# Editing a minibinder against restriction endonuclease subunit S

The target is restriction endonuclease subunit S from Escherichia coli, possibly just one domain of it.

Target sequence: MGFDFQLLENAGIQLIDGDRGKNYPKHNDFMENGYCLFLSAKNVTKSGFQFQETLFINETKDRELRAGKLKYGDIVLTTRGTVGNVAYYDNNNPYKHIRINSGMIIIRADNKLWNPKFLYFILKSELLKEQIINLISGSAVPQLPARY

Starting binder sequence: DEKKELRKAMLDQLKKMAEAFKKAQKEIKKSKLSPKEKKKKFKQAKTKIKALKAMIKKLEKGGDDIDVEKVIRILLRFYIFYNRIIL

A model of the two together, with the target as the first chain:
Amino acid sequence: MGFDFQLLENAGIQLIDGDRGKNYPKHNDFMENGYCLFLSAKNVTKSGFQFQETLFINETKDRELRAGKLKYGDIVLTTRGTVGNVAYYDNNNPYKHIRINSGMIIIRADNKLWNPKFLYFILKSELLKEQIINLISGSAVPQLPARY
Amino acid sequence: DEKKELRKAMLDQLKKMAEAFKKAQKEIKKSKLSPKEKKKKFKQAKTKIKALKAMIKKLEKGGDDIDVEKVIRILLRFYIFYNRIIL
């Protein structure tokens, strides 16, 4: 039995997409250093966050984006291209302003009842990852291939 | 080593939710609900606390037979129930 958006939201778990509209950063918006780190697949690896190669947007562009900015306790999940990598955001991260790109989502849990680290370790495991990815893709759970 | 981290995180999660239900019992006593409704909700919270404690005890014994997916689904249901009981 799979998950749905309503079950997760009712259980205090939000799935947050980024702003993919007309304000989405273009080539000329990216800088080698700047106000806000704009994540790419290179930054969300099987081992979590990696910042060997980074691109930034300025504060103006950051303010134009309506969604997709990280808060401490958030989990980033890659959903396109490289699929299924997860990274946990906390105050040990060197970057204070971080936004997801269009190939990722934010998983944000109510901190009163959920330990975000628990959810992070669950998502790193293979137990629930496929179910969450299938939910986000809008596809029916691929139960026929998994059962055969 | 990843299995040890997951097990520790699961224990911490179960303990956190059990404490939340204990705190909820205190709030039920202070509420404006009727005595009948208070008794019902207090007992329902007690049942959830008992279930959480049983899972904690089993994990602390080092059991490998705990179904993690089942635990997660129970926690999701308990969260939803917590919201209905408290407010």
């Amino acid at each position: 039995m799979g998950f749905d958006f309503q079950l997760l939201e009712n259980a205090g778990i939000q799935l947050i997409d980024g702003d993919r509209g007309k304000n989405y950063p273009k080539h000329n918006d990216f800088m080698e250093n700047g106000y806000c780190l704009f994540l790419s697949a290179k930054n969300v690896t099987k081992s979590g966050f990696q910042f060997q190669e980074t691109l930034f947007i300025n504060e103006t562009k950051d303010r134009e984006l309506r969604a997709g900015k990280l808060k401490y306790g958030d989990i980033v999940l890659t959903t396109r291209g490289t699929v299924g990598n997860v990274a946990y955001y906390d105050n040990n991260n060197p970057y204070k302003h971080i936004r997801i790109n269009s190939g990722m989502i934010i998983i944000r849990a109510d901190n009163k009842l959920w330990n975000p680290k628990f959810l992070y370790f669950i998502l790193k495991s293979e137990l629930l990852k496929e179910q969450i990815i299938n939910l986000i893709s809008g596809s029916a759970v691929p139960q026929l291939p998994a059962r055969y | 080593d990843e299995k040890k981290e997951l097990r520790k995180a699961m224990l911490d999660q179960l303990k956190k939710m059990a404490e939340a239900f204990k705190k909820a019992q205190k709030e039920i006593k202070k509420s404006k609900l009727s005595p009948k409704e208070k008794k019902k909700k207090f007992k329902q919270a007690k049942t959830k606390i008992k279930a959480l404690k049983a899972m904690i005890k089993k994990l602390e014994k080092g059991g490998d037979d705990i179904d993690v997916e089942k635990v997660i689904r129970i926690l999701l249901r308990f969260y939803i129930f917590y919201n209905r009981i408290i407010l």

Every structure and binding outcome here comes from computation, and none has been measured.

## Trial 1: Met17 to Leu, Arg73 to Lys, Tyr79 to His

With Met17 to Leu, Arg73 to Lys and Tyr79 to His, the variant is predicted to bind worse than the working design, which for now is the starting sequence.

In the binder's first helix, Leu17 gives up methionine's contact with target Leu113. In the third helix, Lys73 loses arginine's hold on target Met1 and Phe3. The smaller His79 still meets target Ala11, Leu113 and Trp114, but trades a hydrogen bond with Asp110 for one with the Leu113 backbone. With contacts changing at all three positions, no single edit can be blamed.

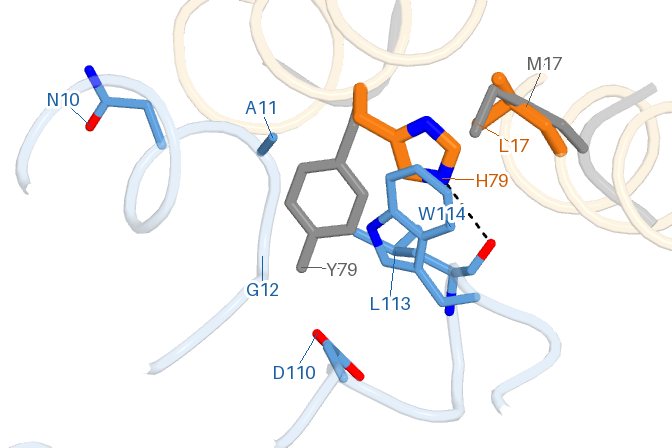
Tyr79 to His and Met17 to Leu near target Ala11, Asp110, Leu113 and Trp114, with old side chains gray, new ones orange and target residues blue. These views use one predicted model apiece and draw its polar contacts as dashes; the description keeps to bonds found in a majority of the models.

## Trial 2: Gln13 to Lys

Relative to the working design, Gln13 to Lys is predicted to strongly disfavor complex formation.

Binder Gln13, in the first helix, hydrogen-bonds to the target backbone at Leu113 and Asn115 while lying against Trp114 and Phe118. Its amide can both donate and accept hydrogen bonds, whereas lysine only donates and brings a charge. That mismatch may explain the loss, although the variant has no reliable pose to inspect.

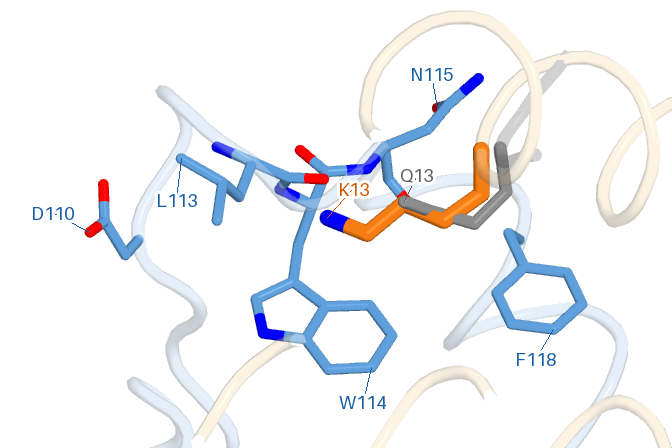
Gln13 to Lys, overlaid on the earlier pose, beside target Leu113, Trp114, Asn115 and Phe118.

## Trial 3: Glu2 to Lys, Leu75 to Met, Tyr79 to Leu

Once Glu2 to Lys, Leu75 to Met and Tyr79 to Leu are made, the binder is expected to grip more loosely than the working design.

Binder position 2 has little contact with either side chain. Met75, in the third helix, keeps target Phe118 but loses Trp114, while Leu79 retains only Trp114 from tyrosine's broad footprint. Thinner packing around this tryptophan is a possible cause.

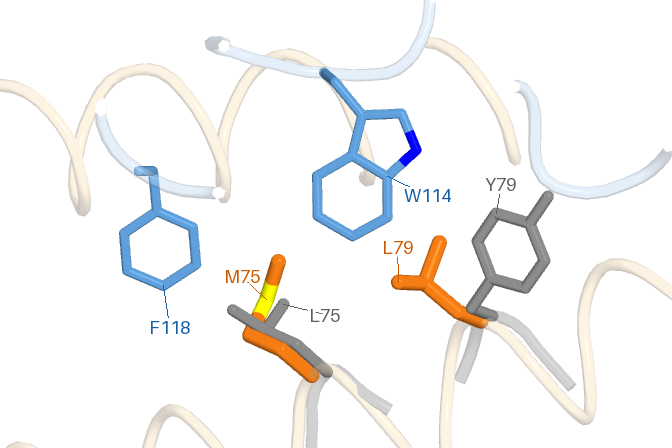
Tyr79 to Leu and Leu75 to Met near target Trp114 and Phe118, with the old binder overlaid on the new pose.

## Trial 4: Glu5 to Lys, Leu76 to Ala, Tyr82 to Leu

In the variant with Glu5 to Lys, Leu76 to Ala and Tyr82 to Leu, the modelled interaction is weakened.

Binder Lys5 and Leu82 keep their predecessors' partners, target Phe121 and Leu113 respectively. The clearest change is at binder position 76, where leucine fits against target Phe3, Ala11 and Trp114 and alanine only grazes the surface. An underfilled hydrophobic patch is a plausible explanation, though the edit is not tested alone.

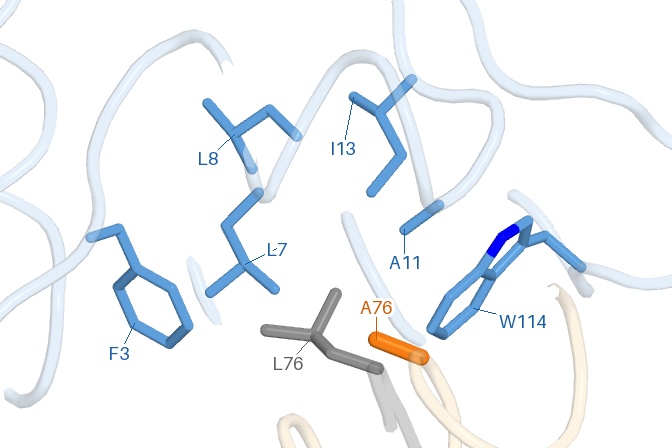
Leu76 to Ala among target Phe3, Leu7, Ala11 and Trp114.

## Trial 5: Gly62 to Lys, Val68 to Thr, Arg73 to Lys

If Gly62 to Lys, Val68 to Thr and Arg73 to Lys are made, predicted binding is compromised.

Binder position 62 lies in a loop and has no lasting target contact. Thr68 still meets target Leu127, but presents a hydroxyl group to that nonpolar neighbor. Lys73 touches target Met1 while losing arginine's backbone hydrogen bond there and its contact with Phe3. Any of the three could contribute, including the loop edit, since glycine permits unusual backbone angles.

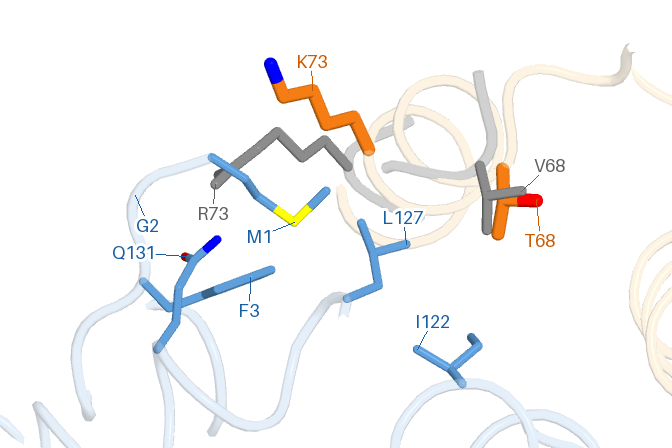
Arg73 to Lys and Val68 to Thr near target Met1, Phe3 and Leu127.

## Trial 6: Leu76 to Phe

For Leu76 to Phe, the predicted binding outlook is neutral.

The binder's new ring keeps target Phe3 and Trp114 and exchanges Ala11 for Ile13 and Leu128. This patch appears to accept either large hydrophobic residue. Binder Met17 and Ala20 also lose target Leu113, suggesting that those contacts are dispensable.

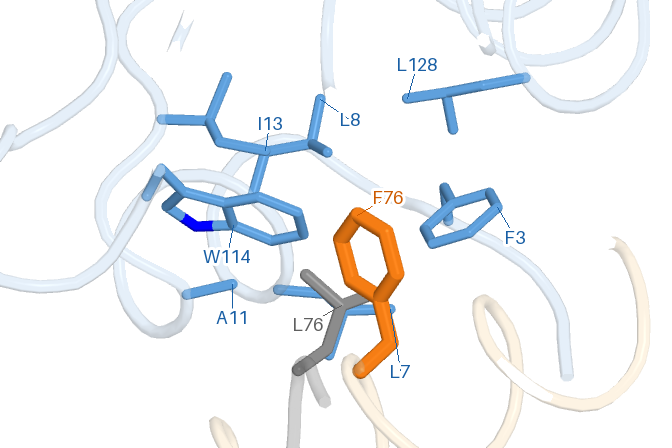
Leu76 to Phe among target Phe3, Ala11, Ile13, Trp114 and Leu128.

## Trial 7: Ala9 to Met, Gln13 to Met, Tyr82 to Phe

The variant with Ala9 to Met, Gln13 to Met and Tyr82 to Phe looks, in the prediction, like a far worse binder than the working design.

Binder Met9 leaves target Phe121 and reaches Asn115 and Lys117, while binder Phe82 loses target Leu113. Met13 still lies against target Trp114 and Phe118, but cannot reproduce glutamine's hydrogen bonds. Together with trial 2, this suggests that the amide matters, although the accompanying edits may share the blame.

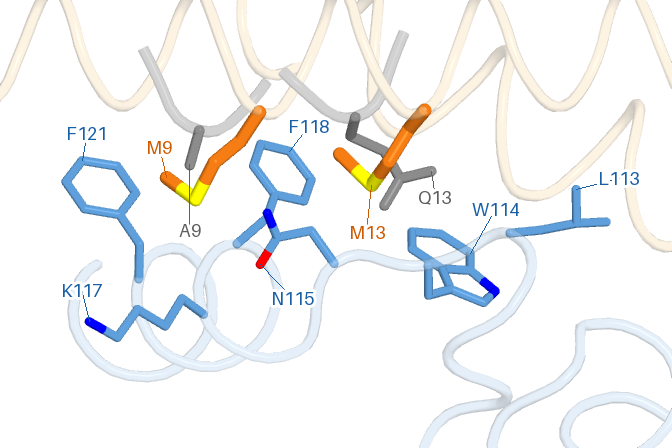
Gln13 to Met and Ala9 to Met near target Leu113, Trp114, Asn115, Phe118 and Phe121.

## Trial 8: Glu5 to Asp

Glu5 to Asp seems to leave predicted complex formation unaffected.

Aspartate keeps the charge and is one carbon shorter. Both residues reach from the binder's first helix to target Phe121, so the extra length appears unnecessary.

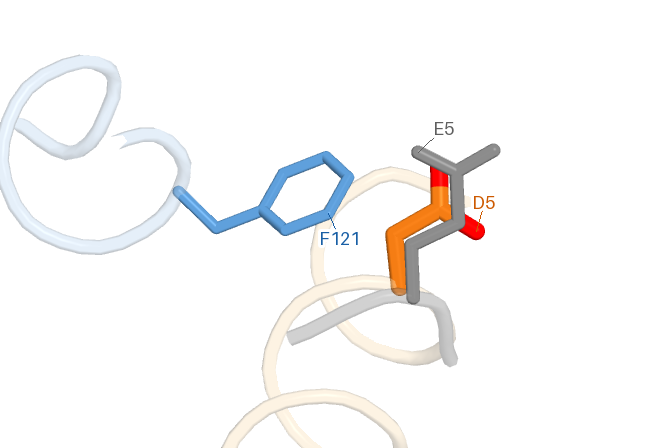
Glu5 to Asp beside target Phe121.

## Trial 9: Tyr79 to Leu

Once Tyr79 to Leu is made alone, the binder is expected to grip about as tightly as the working design.

Binder Leu79 gives up target Asn10, Gly12 and the hydrogen bond to Asp110, but covers Ala11, Leu113 and Trp114. Nonpolar contact there seems sufficient. The setback in trial 3 therefore probably involves the other edits, alone or combined with this one.

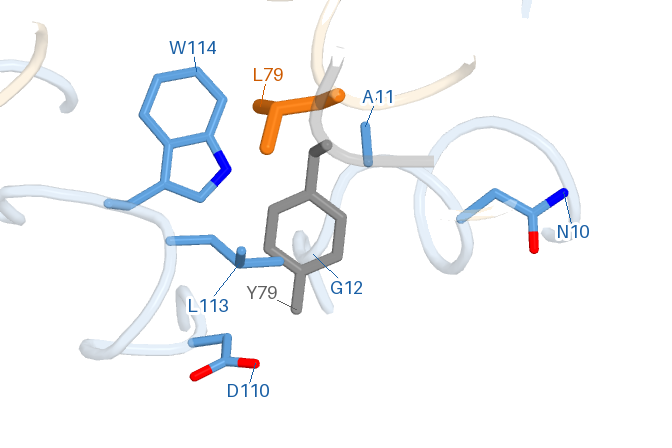
Tyr79 to Leu near target Ala11, Asp110, Leu113 and Trp114.

## Trial 10: Ala20 to Leu, Arg73 to Lys, Tyr79 to Arg

With Ala20 to Leu, Arg73 to Lys and Tyr79 to Arg, the computed interaction is weakened.

The binder shifts on the target. Its Leu20 keeps contact with target Leu113, and its Lys73 moves from target Met1 and Phe3 to Leu127. Arg79 hydrogen-bonds to the target backbone at Asn10 and Ala11 but loses Trp114. A charge may suit this largely nonpolar spot poorly, though the shift makes attribution uncertain.

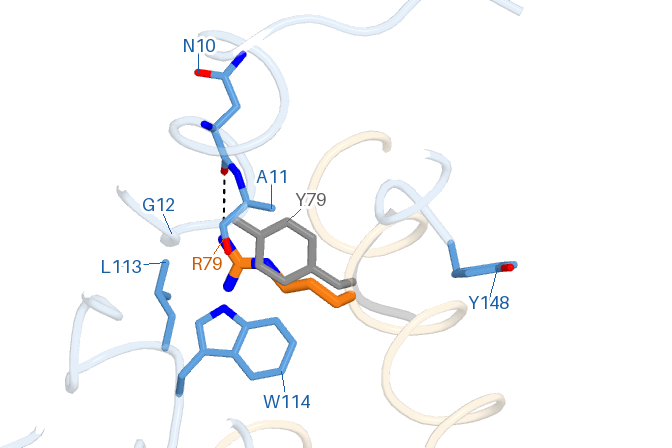
Tyr79 to Arg near target Asn10, Ala11, Leu113 and Trp114, with the old binder overlaid on the new pose.

## Trial 11: Leu75 to Val, Ile80 to Phe, Asn83 to Ala

If Leu75 to Val, Ile80 to Phe and Asn83 to Ala are made, predicted binding is improved. This variant becomes the working design.

All three edits lie in the binder's third helix, and the pose shifts. The smaller Val75 keeps target Trp114 and Phe118. Where Ile80 meets target Asn10 and Ala11, Phe80 spreads over Phe3, Leu7, Leu8 and Ala11. Ala83 settles against target Asn10 and Ala11, whereas asparagine only brushes Asn10. In the first helix, binder Glu5 gains a salt bridge with target Lys117, and binder Asp12 a hydrogen bond with target Asn115.

Broader hydrophobic coverage by the ring is an attractive explanation, but the credit belongs to the three edits together.

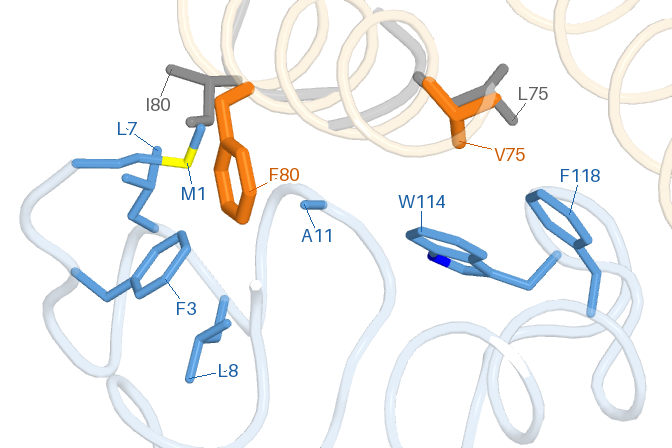
Ile80 to Phe and Leu75 to Val near target Phe3, Leu7, Leu8, Ala11, Trp114 and Phe118, with the old binder overlaid on the new pose.

## Trial 12: Glu5 to Met, Asp12 to Ala, Lys16 to Ser

For Glu5 to Met, Asp12 to Ala and Lys16 to Ser, the predicted binding outlook is strongly negative.

Binder Met5 exchanges the salt bridge with target Lys117 for contact with Phe121. Ala12 cannot hydrogen-bond to target Asn115. Ser16 loses lysine's hydrogen bond to the target's Asn111 backbone and most of its contact along Leu113 to Asn115. Removing these polar links together probably loosens the first helix, but their individual worth is unresolved.

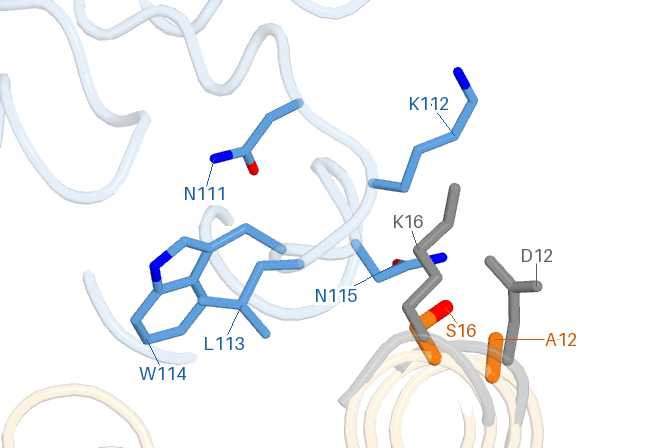
Lys16 to Ser and Asp12 to Ala along the target loop from Asn111 to Asn115.

## Trial 13: Ala20 to Leu, Tyr79 to Pro, Phe80 to Glu

The variant with Ala20 to Leu, Tyr79 to Pro and Phe80 to Glu is predicted to be a worse binder than the working design.

The pose moves, and binder Leu20 makes fuller contact with target Leu113. Pro79 meets only target Ala11, giving up Leu113 and Trp114, and proline also tends to disrupt helices. Glu80 abandons the hydrophobic patch that phenylalanine covers, as one might expect of a carboxylate. Either of the last two edits could account for the decline.

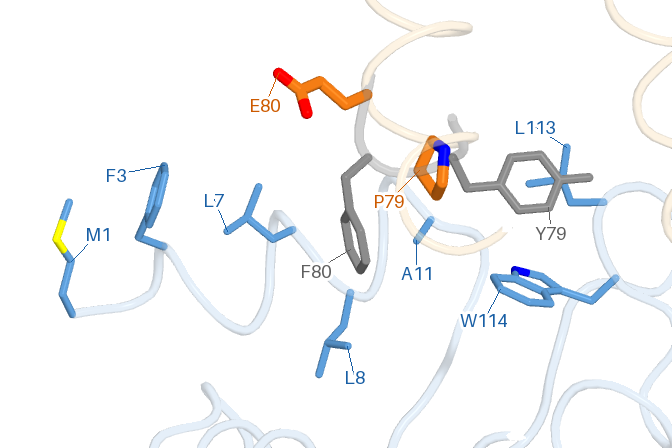
Tyr79 to Pro and Phe80 to Glu near target Phe3, Leu7, Leu8, Ala11, Leu113 and Trp114.

## Trial 14: Glu2 to Asp, Ala9 to Ser, Ile72 to Val

Relative to the working design, Glu2 to Asp, Ala9 to Ser and Ile72 to Val leave predicted complex formation about the same.

Binder Asp2 stays clear of the target, and Ser9 preserves alanine's contact with target Phe118. In the third helix, Val72 keeps target Ile122 and swaps Phe118 and Leu127 for Phe121, which binder Val68 now also reaches. The packing seems able to rearrange around these modest changes.

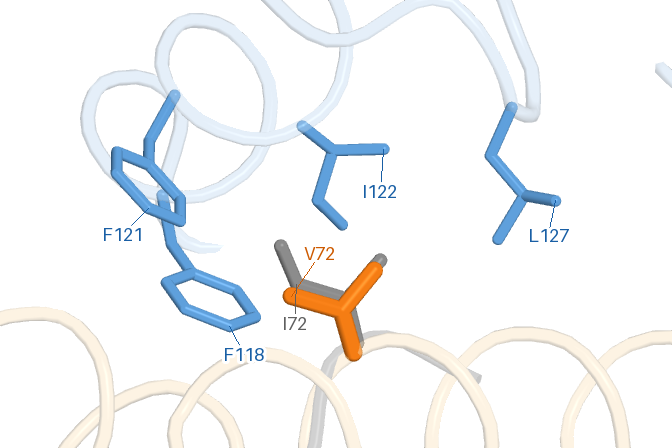
Ile72 to Val near target Phe118, Phe121, Ile122 and Leu127.

## Trial 15: Leu87 to Gln

Once Leu87 to Gln is made, the binder's expected grip is essentially unchanged.

This is the binder's last residue, beyond the third helix. Leucine rests on target Asn10, while glutamine only skims Gln6 and Asn10. A hydrophobic side chain probably gains little at this polar edge.

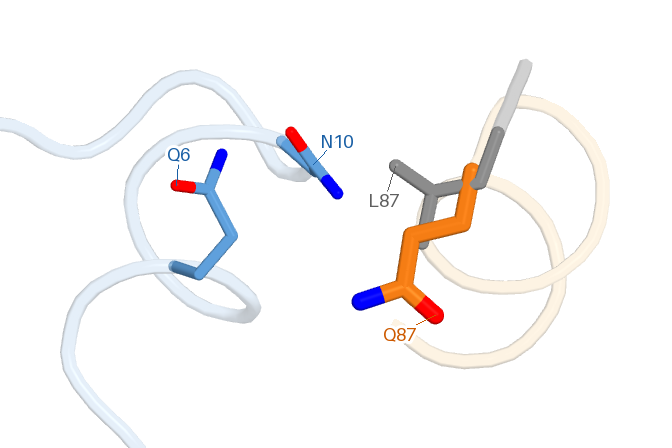
Leu87 to Gln beside target Gln6 and Asn10.

## Trial 16: Arg73 to Lys

In the Arg73 to Lys variant, the modelled interaction is preserved.

In the working design, binder Arg73 only grazes target Leu127, and lysine makes somewhat fuller contact. The salt bridge from binder Glu5 to target Lys117 disappears without evident cost. Since arginine has already left target Met1 and Phe3, this result does not settle its role in the starting pose.

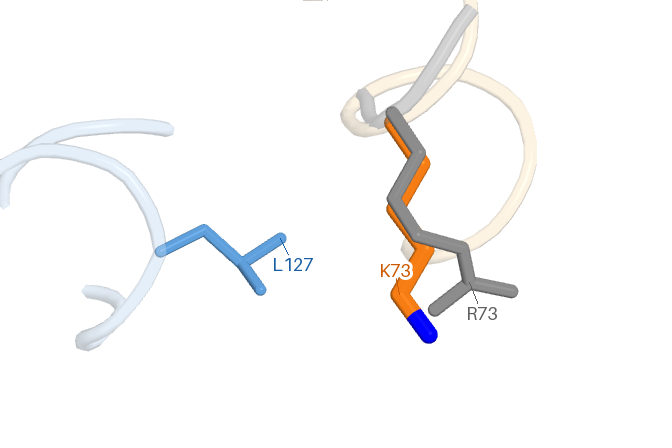
Arg73 to Lys beside target Leu127.

## Trial 17: Ile72 to Ser

If Ile72 to Ser is made, predicted binding is improved, and the edit joins the working design.

Binder Ser72 keeps only target Ile122, losing Phe118 and Leu127. Meanwhile, binder Val68 gains target Phe121, Leu76 gains target Leu127, and Lys16 adds a hydrogen bond to the target's Trp114 backbone. A small side chain may let its neighbors seat better, with valine perhaps too modest a reduction. The contacts do not fully explain why a polar residue helps on this nonpolar surface.

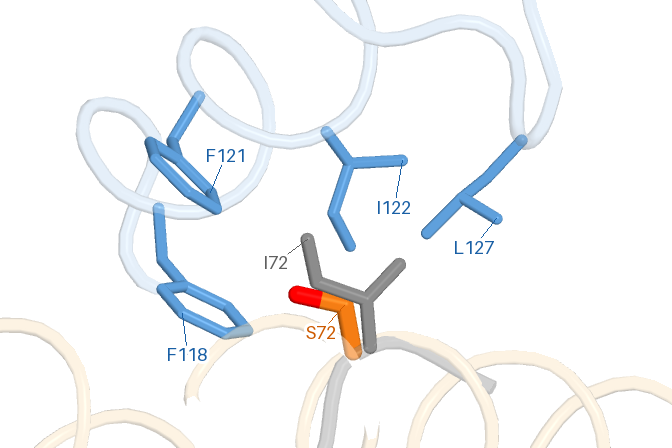
Ile72 to Ser near target Phe118, Phe121, Ile122 and Leu127.

## The final design

The best design carries Ile72 to Ser, Leu75 to Val, Ile80 to Phe and Asn83 to Ala. It is predicted to bind far better than the starting design, with a confidently modelled interface.

Final binder sequence: DEKKELRKAMLDQLKKMAEAFKKAQKEIKKSKLSPKEKKKKFKQAKTKIKALKAMIKKLEKGGDDIDVEKVSRIVLRFYFFYARIIL

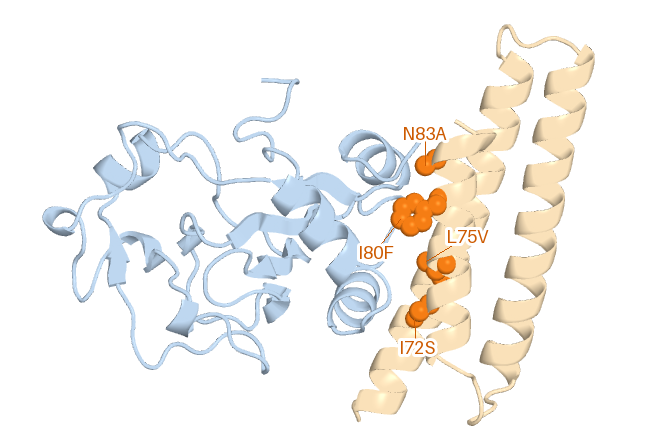
The final complex, with the target pale blue, the binder pale orange and side chains that differ from the start as orange spheres.

## What the target wants from a binder

The predictions favor a first helix that hydrogen-bonds to the target loop from Asn111 to Asn115. Binder Gln13 appears especially important, since both variants replacing it fare far worse. Binder Asp12 and Lys16 also seem worth keeping, though they are only tested in combination. Alongside them, binder Leu6 and Met10 cover target Phe118.

In the third helix, the predictions favor hydrophobic side chains of suitable size. Binder Phe80 covers target Phe3, Leu7, Leu8 and Ala11, and is favored together with the smaller Val75 and Ala83. In the starting design, binder position 76 accepts leucine or phenylalanine, and position 79 accepts tyrosine or leucine against target Leu113 and Trp114. At binder position 72, serine is preferred to isoleucine, so more bulk does not always help.

Binder positions 2, 5, 9 and 87 tolerate the modest substitutions tried, as does 73 in the later pose. The predictions argue most clearly against replacing Gln13 or removing the first helix's polar links together. More tentatively, because these edits come in groups, they discourage alanine at binder position 76, histidine, arginine or proline at 79, and glutamate at 80.